Designing a minibinder against Testin

This site on Testin mixes oily side chains with charged groups and exposed backbone. A binder has to cover the nonpolar surface while making up for the hydrogen bonds that polar groups lose when water is pushed aside. The starting design approaches it with 89 residues, making contact mainly through a strand and two helices.

Target sequence: MGYPLQSSGAPGDYGLPYSWGHRKDIVKHWEACFRCKLNMKEGDPAVYAERAGYDKLWHPPCFVCCICSELLVDMIYFWKKGKLYCGRHYCDTEKPRCAGCDELIFSNEYTQAEGQNWHLKHFCCFECDCVLAGEIYVMVNDKPVCKPCYVKLHAAVCQCCHNVIDPEAQRVTYGNYNWHASADCFLCSCCGKCLMGQKFMPVEGMLFCSVECKKKVMS

Starting binder: GERRAEIITDPNADREFLDFIKGPIDLVRNSFEHTRIEPVEGYLKLLRFLREVLRILYRLAEDMEDEKAIKYIEELLKEIEELMEEIRS

Co-folded model of the target and the binder:
Amino acid sequence: MGYPLQSSGAPGDYGLPYSWGHRKDIVKHWEACFRCKLNMKEGDPAVYAERAGYDKLWHPPCFVCCICSELLVDMIYFWKKGKLYCGRHYCDTEKPRCAGCDELIFSNEYTQAEGQNWHLKHFCCFECDCVLAGEIYVMVNDKPVCKPCYVKLHAAVCQCCHNVIDPEAQRVTYGNYNWHASADCFLCSCCGKCLMGQKFMPVEGMLFCSVECKKKVMS
Amino acid sequence: GERRAEIITDPNADREFLDFIKGPIDLVRNSFEHTRIEPVEGYLKLLRFLREVLRILYRLAEDMEDEKAIKYIEELLKEIEELMEEIRS
């Protein structure tokens, strides 16, 4: 079994984490396998890994991925923080995973939303499927909804000012009618008296402070 | 109420892609070309894995309409197939 040629990667922030990790060598007196910690007898076959340092050796059956135990002898191995990995499980330590498609994200931009990571095009409005990356959205019944769809389908509209009521704003609801809970909007439809904290008479899309005001408008 | 879907930029993604995908391909090619080591199951198993990863990335690049990534991934897939054929011959 020959030793593959290696690209010379200098140690540092971006040193290559992979190599062909094997050399058939003869164990010297009372060295221990890096994985199982049991003695290796002089004359036993051993595996060395360049990226781990030649001061470490393994029994051939012990040279495995730390996650899935796949045998890495005669294969490219990955070394990270004192552990051996196969390519699949090394990637799992390095890359975010998309909550939409359950694949690793290799692109240089991705969306972070709802405590999860997403490919740019995979975090979308539930109603219209528009891409929400970099956009404002509202959660409705645990689904993301773009602002236009929220306004069209889910937002309450104030009966007084006809503006959308901010989802975080306090409001008064009667049937399908909504008002801002404010001195500017929650008013008698006849006299304009503020109804905050007072008795009121809702009639369809109108509010009245008294029977007298109701009669004036509805007679 | 209102939330923002933040766009996160990973400034090392292109370099990490090259290190993770291109680097191992180049390592196999250089090893095969310089040492003329007989085809080993290890070479082919790694190349099959990288091909699987690139096929996933290809579908994602199509979804995102990233023409530059599509072209580059196609080139890497072609290189893998050619190298596997050379190793098997």
């Amino acid at each position: 079994m020959g030793y593959p040629l290696q690209s010379s990667g200098a140690p540092g922030d971006y040193g290559l984490p992979y190599s062909w990790g094997h050399r058939k060598d003869i164990v010297k007196h009372w060295e221990a396998c890096f994985r199982c910690k049991l003695n290796m007898k002089e004359g036993d076959p051993a595996v060395y890994a360049e990226r781990a340092g030649y001061d470490k050796l393994w029994h051939p059956p012990c040279f495995v991925c730390c996650i899935c135990s796949e045998l890495l002898v005669d294969m490219i191995y990955f070394w990270k923080k004192g552990k051996l990995y196969c390519g699949r499980h090394y990637c799992d330590t390095e890359k975010p995973r998309c909550a939409g498609c359950d694949e690793l994200i290799f692109s240089n931009e991705y969306t972070q939303a709802e405590g999860q990571n997403w490919h740019l095009k995979h975090f979308c409005c539930f109603e219209c499927d528009c891409v929400l990356a970099g956009e404002i959205y509202v959660m409705v019944n645990d689904k993301p909804v773009c602002k236009p769809c929220y306004v069209k389908l889910h937002a309450a509209v104030c009966q007084c000012c006809h503006n959308v009521i901010d989802p975080e704003a306090q409001r008064v609801t009667y049937g399908n009618y909504n008002w801002h809970a404010s001195a500017d909007c929650f008013l008698c439809s006849c006299c304009g008296k503020c109804l905050m904290g007072q008795k009121f008479m809702p009639v369809e899309g109108m509010l009245f402070c008294s029977v007298e005001c109701k009669k004036k408008v509805m007679s | 109420g209102e939330r923002r879907a933040e766009i996160i930029t990973d400034p090392n993604a292109d370099r990490e892609f090259l290190d993770f995908i291109k680097g191992p391909i180049d390592l196999v090619r250089n090893s095969f070309e310089h040492t003329r080591i007989e085809p080993v199951e290890g070479y082919l198993k790694l190349l099959r894995f990288l091909r699987e990863v690139l096929r996933i990335l290809y579908r994602l690049a199509e979804d995102m309409e990233d023409e530059k990534a599509i072209k580059y991934i196609e080139e890497l897939l072609k290189e893998i197939e050619e190298l596997m054929e050379e190793i098997r011959s």

All structures and effects on binding described here are computed predictions, not laboratory measurements. Each mutation is made in the incumbent, the best binder so far, and is carried forward only if the mutant outranks it.

1. Should we worry that I56→L might wreck binding? No, it is predicted to leave binding alone. In the second helix, isoleucine rests against target E103, whereas leucine only grazes target E103 and F106. Binder G1 also loses its backbone hydrogen bond to target E168, at no apparent cost.

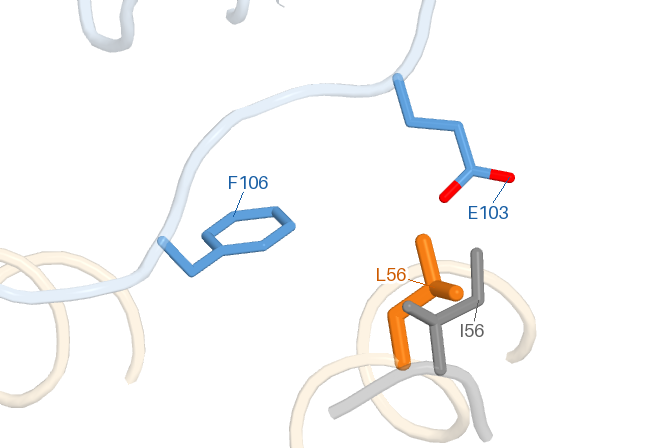
I56→L near target E103 and F106, with the old binder overlaid on the new pose, the old side chain gray, the new one orange and target residues blue. Only one of the repeated predictions is pictured each time, with dashes for its possible hydrogen bonds; the discussion ignores those that don't recur across predictions.

2. We need a binder at least as good as the incumbent: does G23→S clear that bar? No, its predicted binding falls short. This glycine in the first helix lightly brushes target Y18. The mutant cannot be placed reliably on the target, so there are no new contacts to explain the loss.

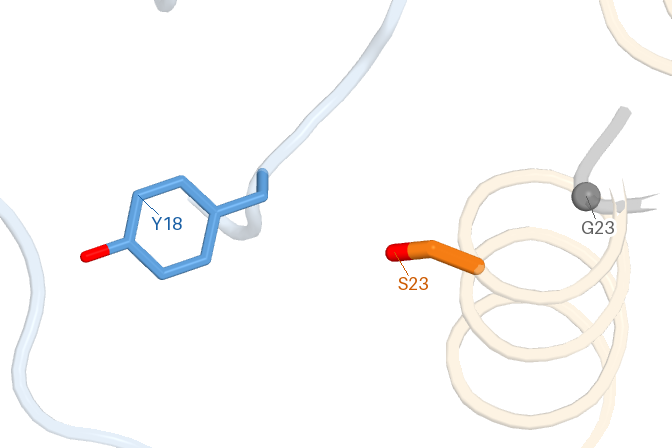
G23→S beside target Y18.

3. Which binds more strongly, the G23→L mutant or the incumbent? The incumbent, according to the prediction. Glycine's faint contact with target Y18 again gives way to an uncertain pose. Since both small, polar serine and larger, oily leucine fare worse, this position may have no room for a side chain.

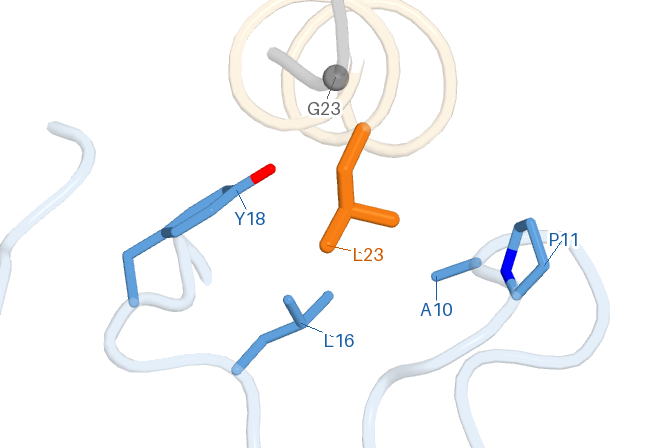
G23→L with target A10, P11, L16 and Y18.

4. True or false: the E6→L mutant binds less tightly than the incumbent? False; modelled binding is roughly equal. Either residue in this strand position makes a backbone hydrogen bond with target Q112, which needs no side-chain charge. Binder G1 loses its bond to target E168, and binder E2 settles against E168 despite their like charges.

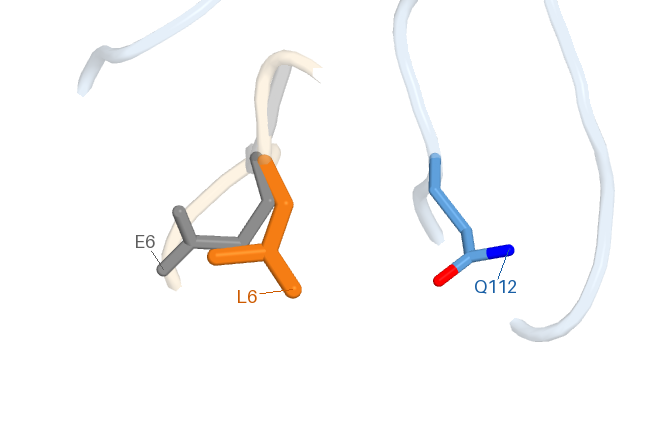
E6→L beside target Q112.

5. Is the D19→E mutant a poorer binder than the incumbent? No, it is predicted to be equivalent. Aspartate in the first helix only just reaches target Y18, and the longer glutamate finds no lasting partner. There seems to be little interaction here to lose.

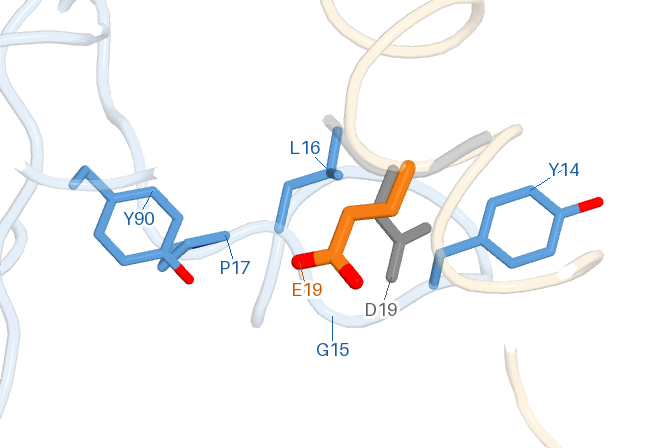
D19→E with target Y14, G15, L16, P17 and Y90.

6. May we ask whether E6→R is bad news for binding? The prediction is neither good nor bad. The strand keeps its backbone bond with target Q112 even with the charge reversed. Glutamate, leucine and arginine all serve, suggesting that this position works through its main chain.

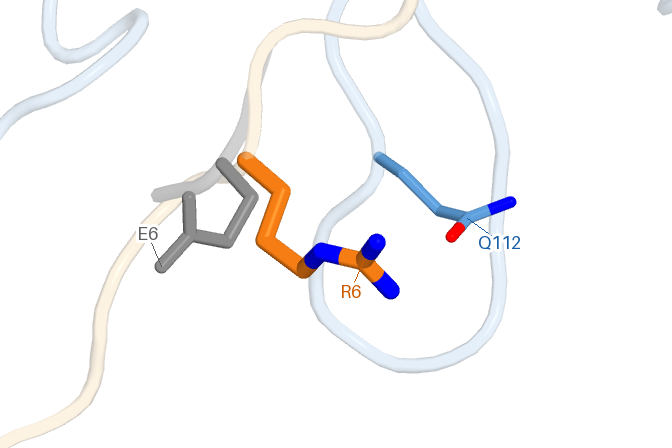
E6→R beside target Q112.

7. Is there reason to fear that R3→M will spoil binding? No, computed binding hardly changes. In the strand, arginine forms a salt bridge with target E114 and lies against target E114, Y137 and M139. Methionine keeps only the packing and backbone hydrogen bond with Y137, so the salt bridge looks dispensable. Target E168 also loses its bond to binder G1 and ends up near the like-charged binder E2.

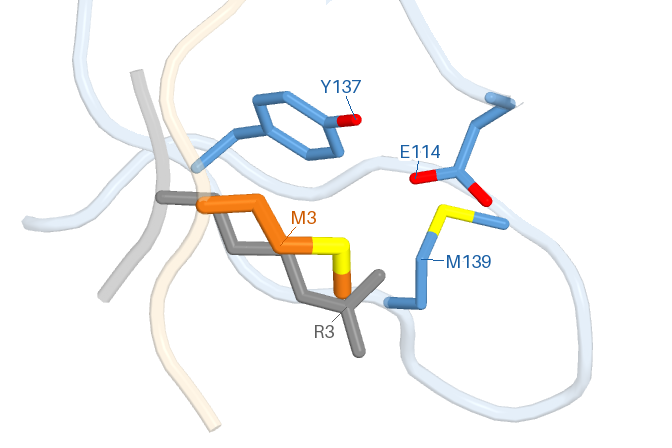
R3→M with target E114, Y137 and M139.

8. Does R3→N meet the standard set by the incumbent? Yes, it is expected to match it. Asparagine likewise gives up target E114 and M139 but keeps both interactions with target Y137, which may be what matters here. Elsewhere, binder G1 loses its bond to target E168, and binder L27 trades target I76 for target L5.

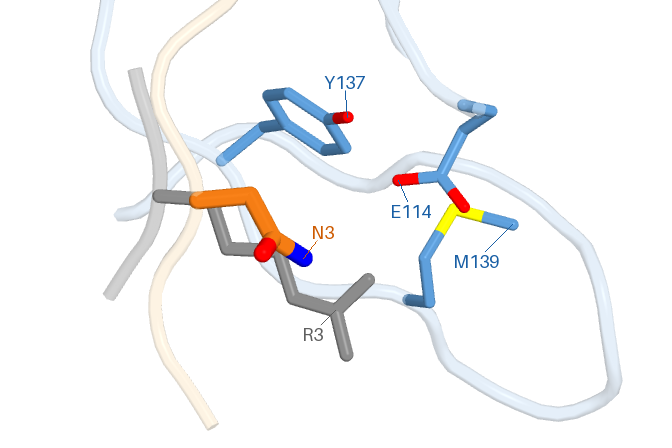
R3→N with target E114, Y137 and M139.

9. Ranked side by side, which binds more strongly, S31→F or the incumbent? Neither; they are predicted to be equivalent. Serine in the first helix scarcely meets target W20, while phenylalanine lies against it. Aromatic rings often pair well, but this added contact brings no clear gain.

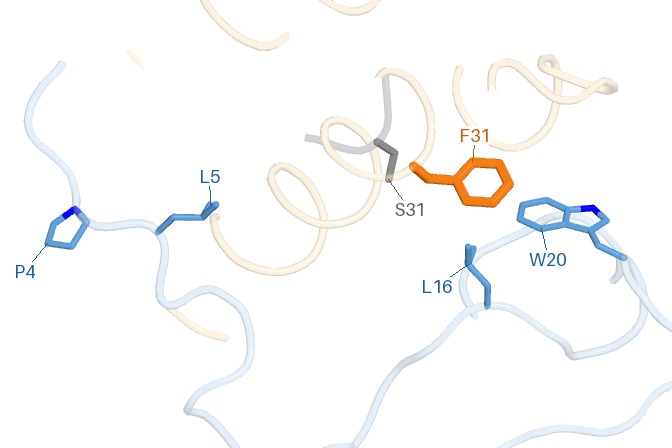
S31→F with target P4, L5, L16 and W20.

10. True or false: A13→D loosens binding relative to the incumbent? False; predicted binding is about the same. Alanine in the first helix sits against target N108, while aspartate holds no stable contact. Binder D14 gains a salt bridge with target K95 and contact with target F106, and binder K45 parts from target M75. These gains and losses may cancel.

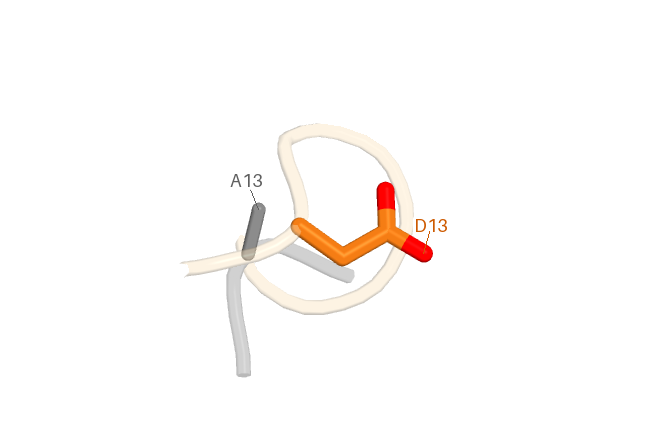
A13→D, with the old binder overlaid on the new pose and no target residue near enough to draw.

11. Does L60→Q make a poorer binder than the incumbent? No, it is predicted to make a better one. Leucine in the second helix simply leans on target H119. Glutamine hydrogen-bonds to that histidine and to the backbone of target L104 and F106, while also resting against F106. Its amide can both donate and accept hydrogen bonds, so it probably satisfies polar groups that leucine cannot. Binder P24 also gains contact with target F78, and binder R59 a salt bridge with target E103. This mutant becomes the incumbent.

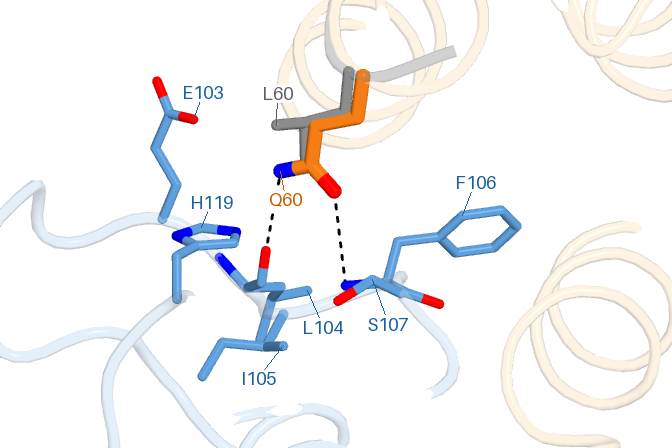
L60→Q with target E103 through S107 and H119, the old binder overlaid on the new pose.

12. Might I7→Q be bad news for binding? No, it is neutral in the prediction. In the strand, isoleucine nestles among target E109, L120, A133 and G134. Glutamine retains the A133 contact and hydrogen-bonds to E109, perhaps offsetting the lost packing. Binder A5 and A13 also pick up contacts with target L132 and N108, respectively.

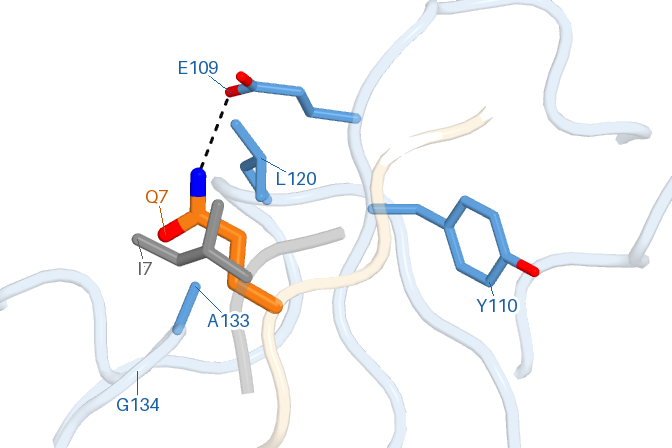
I7→Q with target E109, Y110, L120, A133 and G134.

13. Should we be concerned that D14→T could ruin binding? No, it is expected to enhance it. Aspartate in the first helix lies against target F106. Threonine instead hydrogen-bonds to the backbone of target F106 and N108, with further bonds to N108 from its side chain and backbone. A neutral hydroxyl plausibly suits this loop better than a carboxylate, which is costly to remove from water. Binder A13 and D63 add backbone bonds to target N108 and K121, respectively; binder Q60 settles against target H119, and binder E2 leaves target P167. D14→T joins L60→Q in the incumbent.

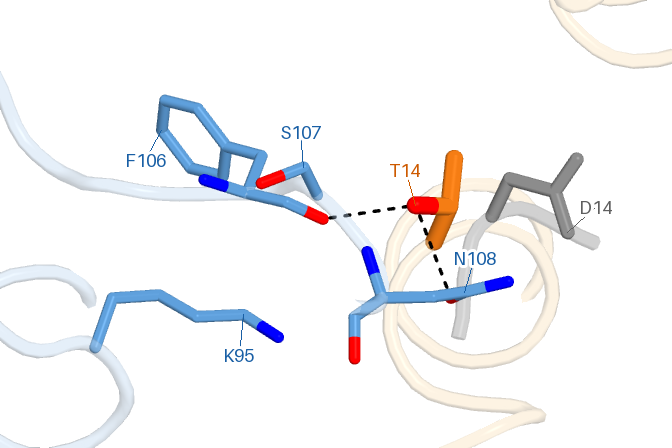
D14→T with target K95, F106, S107 and N108.

14. If we need at least the incumbent's binding, does L57→M deliver? Yes, and it is predicted to surpass it by a wide margin. Both residues press against target F106 from the second helix, so the contacts alone do not explain the gain. Methionine is unbranched and more flexible, and may fit the ring more snugly. The mutation is carried forward with D14→T and L60→Q.

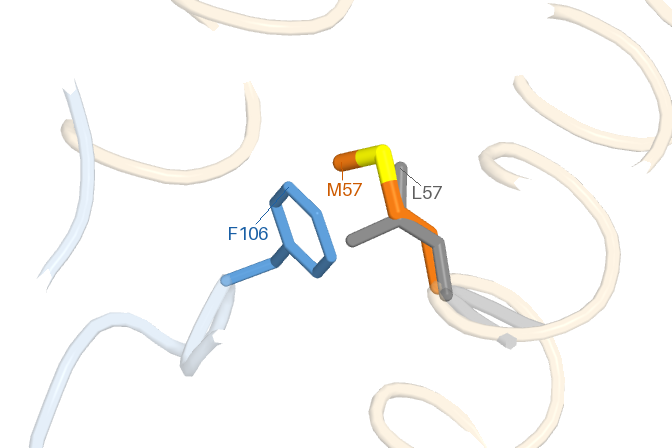
L57→M beside target F106.

15. Which holds the target more tightly, the I7→L mutant or the incumbent? Neither; their modelled binding is alike. Leucine keeps this strand position's contacts with target E109 and A133 but drops target L120 and G134. Binder A5 gains contact with target L132, while binder T9 loses a hydrogen bond to target E109. As with glutamine, isoleucine's exact shape seems unnecessary.

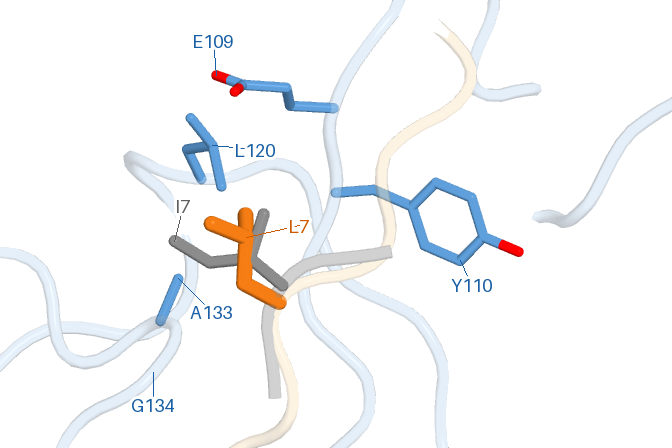
I7→L with target E109, Y110, L120, A133 and G134.

16. True or false: the A5→S mutant binds more weakly than the incumbent? False; the two are computed to be about equal. In the strand, alanine touches target F123 and Y137 and pairs its backbone with target G134 and E135. Serine keeps the F123 and E135 interactions, and its hydroxyl bonds to the backbone of target L132 and G134. The exchange looks even, and the incumbent stays.

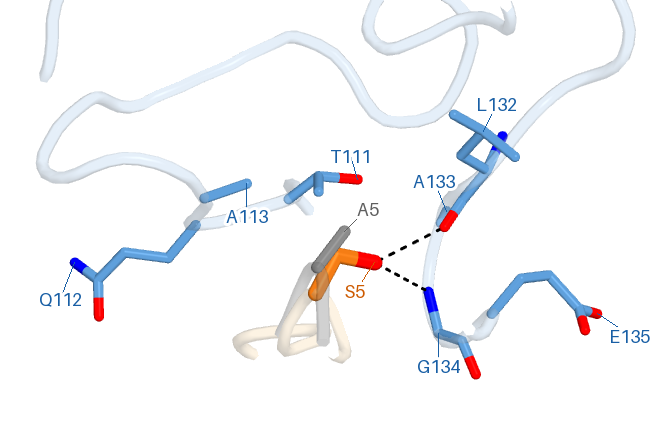
A5→S with target T111 through A113 and L132 through E135.

The best design overall carries D14→T, L57→M and L60→Q, and is predicted to bind far better than the start, with a confidently modelled interface.

Final binder: GERRAEIITDPNATREFLDFIKGPIDLVRNSFEHTRIEPVEGYLKLLRFLREVLRIMYRQAEDMEDEKAIKYIEELLKEIEELMEEIRS

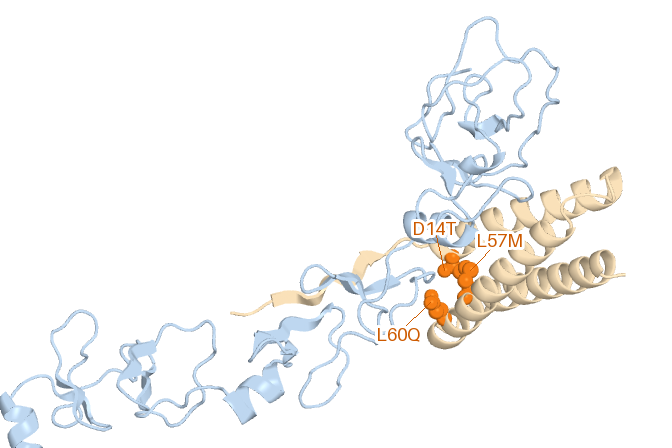
The final complex, with the target pale blue, the binder pale orange and side chains that differ from the start as orange spheres.

What does Testin want from a binder? The predictions favor nonpolar packing around target F106, combined with neutral hydrogen-bonding side chains along its loop. On the binder, that means methionine at 57 against the ring, with threonine at 14 and glutamine at 60 reaching the loop's backbone. Binder F17, V53 and I56 add to the cover over F106, while binder F20, P24, L27 and L46 meet the hydrophobic surface around target Y14, I76 and F78.

The binder's strand pairs with the backbone of target Y110, Q112, E135 and Y137. The predictions favor keeping that pairing, and accept every side chain tried at binder positions 3, 5, 6 and 7. They offer no reward for an aromatic ring at binder position 31, and they favor keeping glycine at position 23, avoiding both serine and leucine there.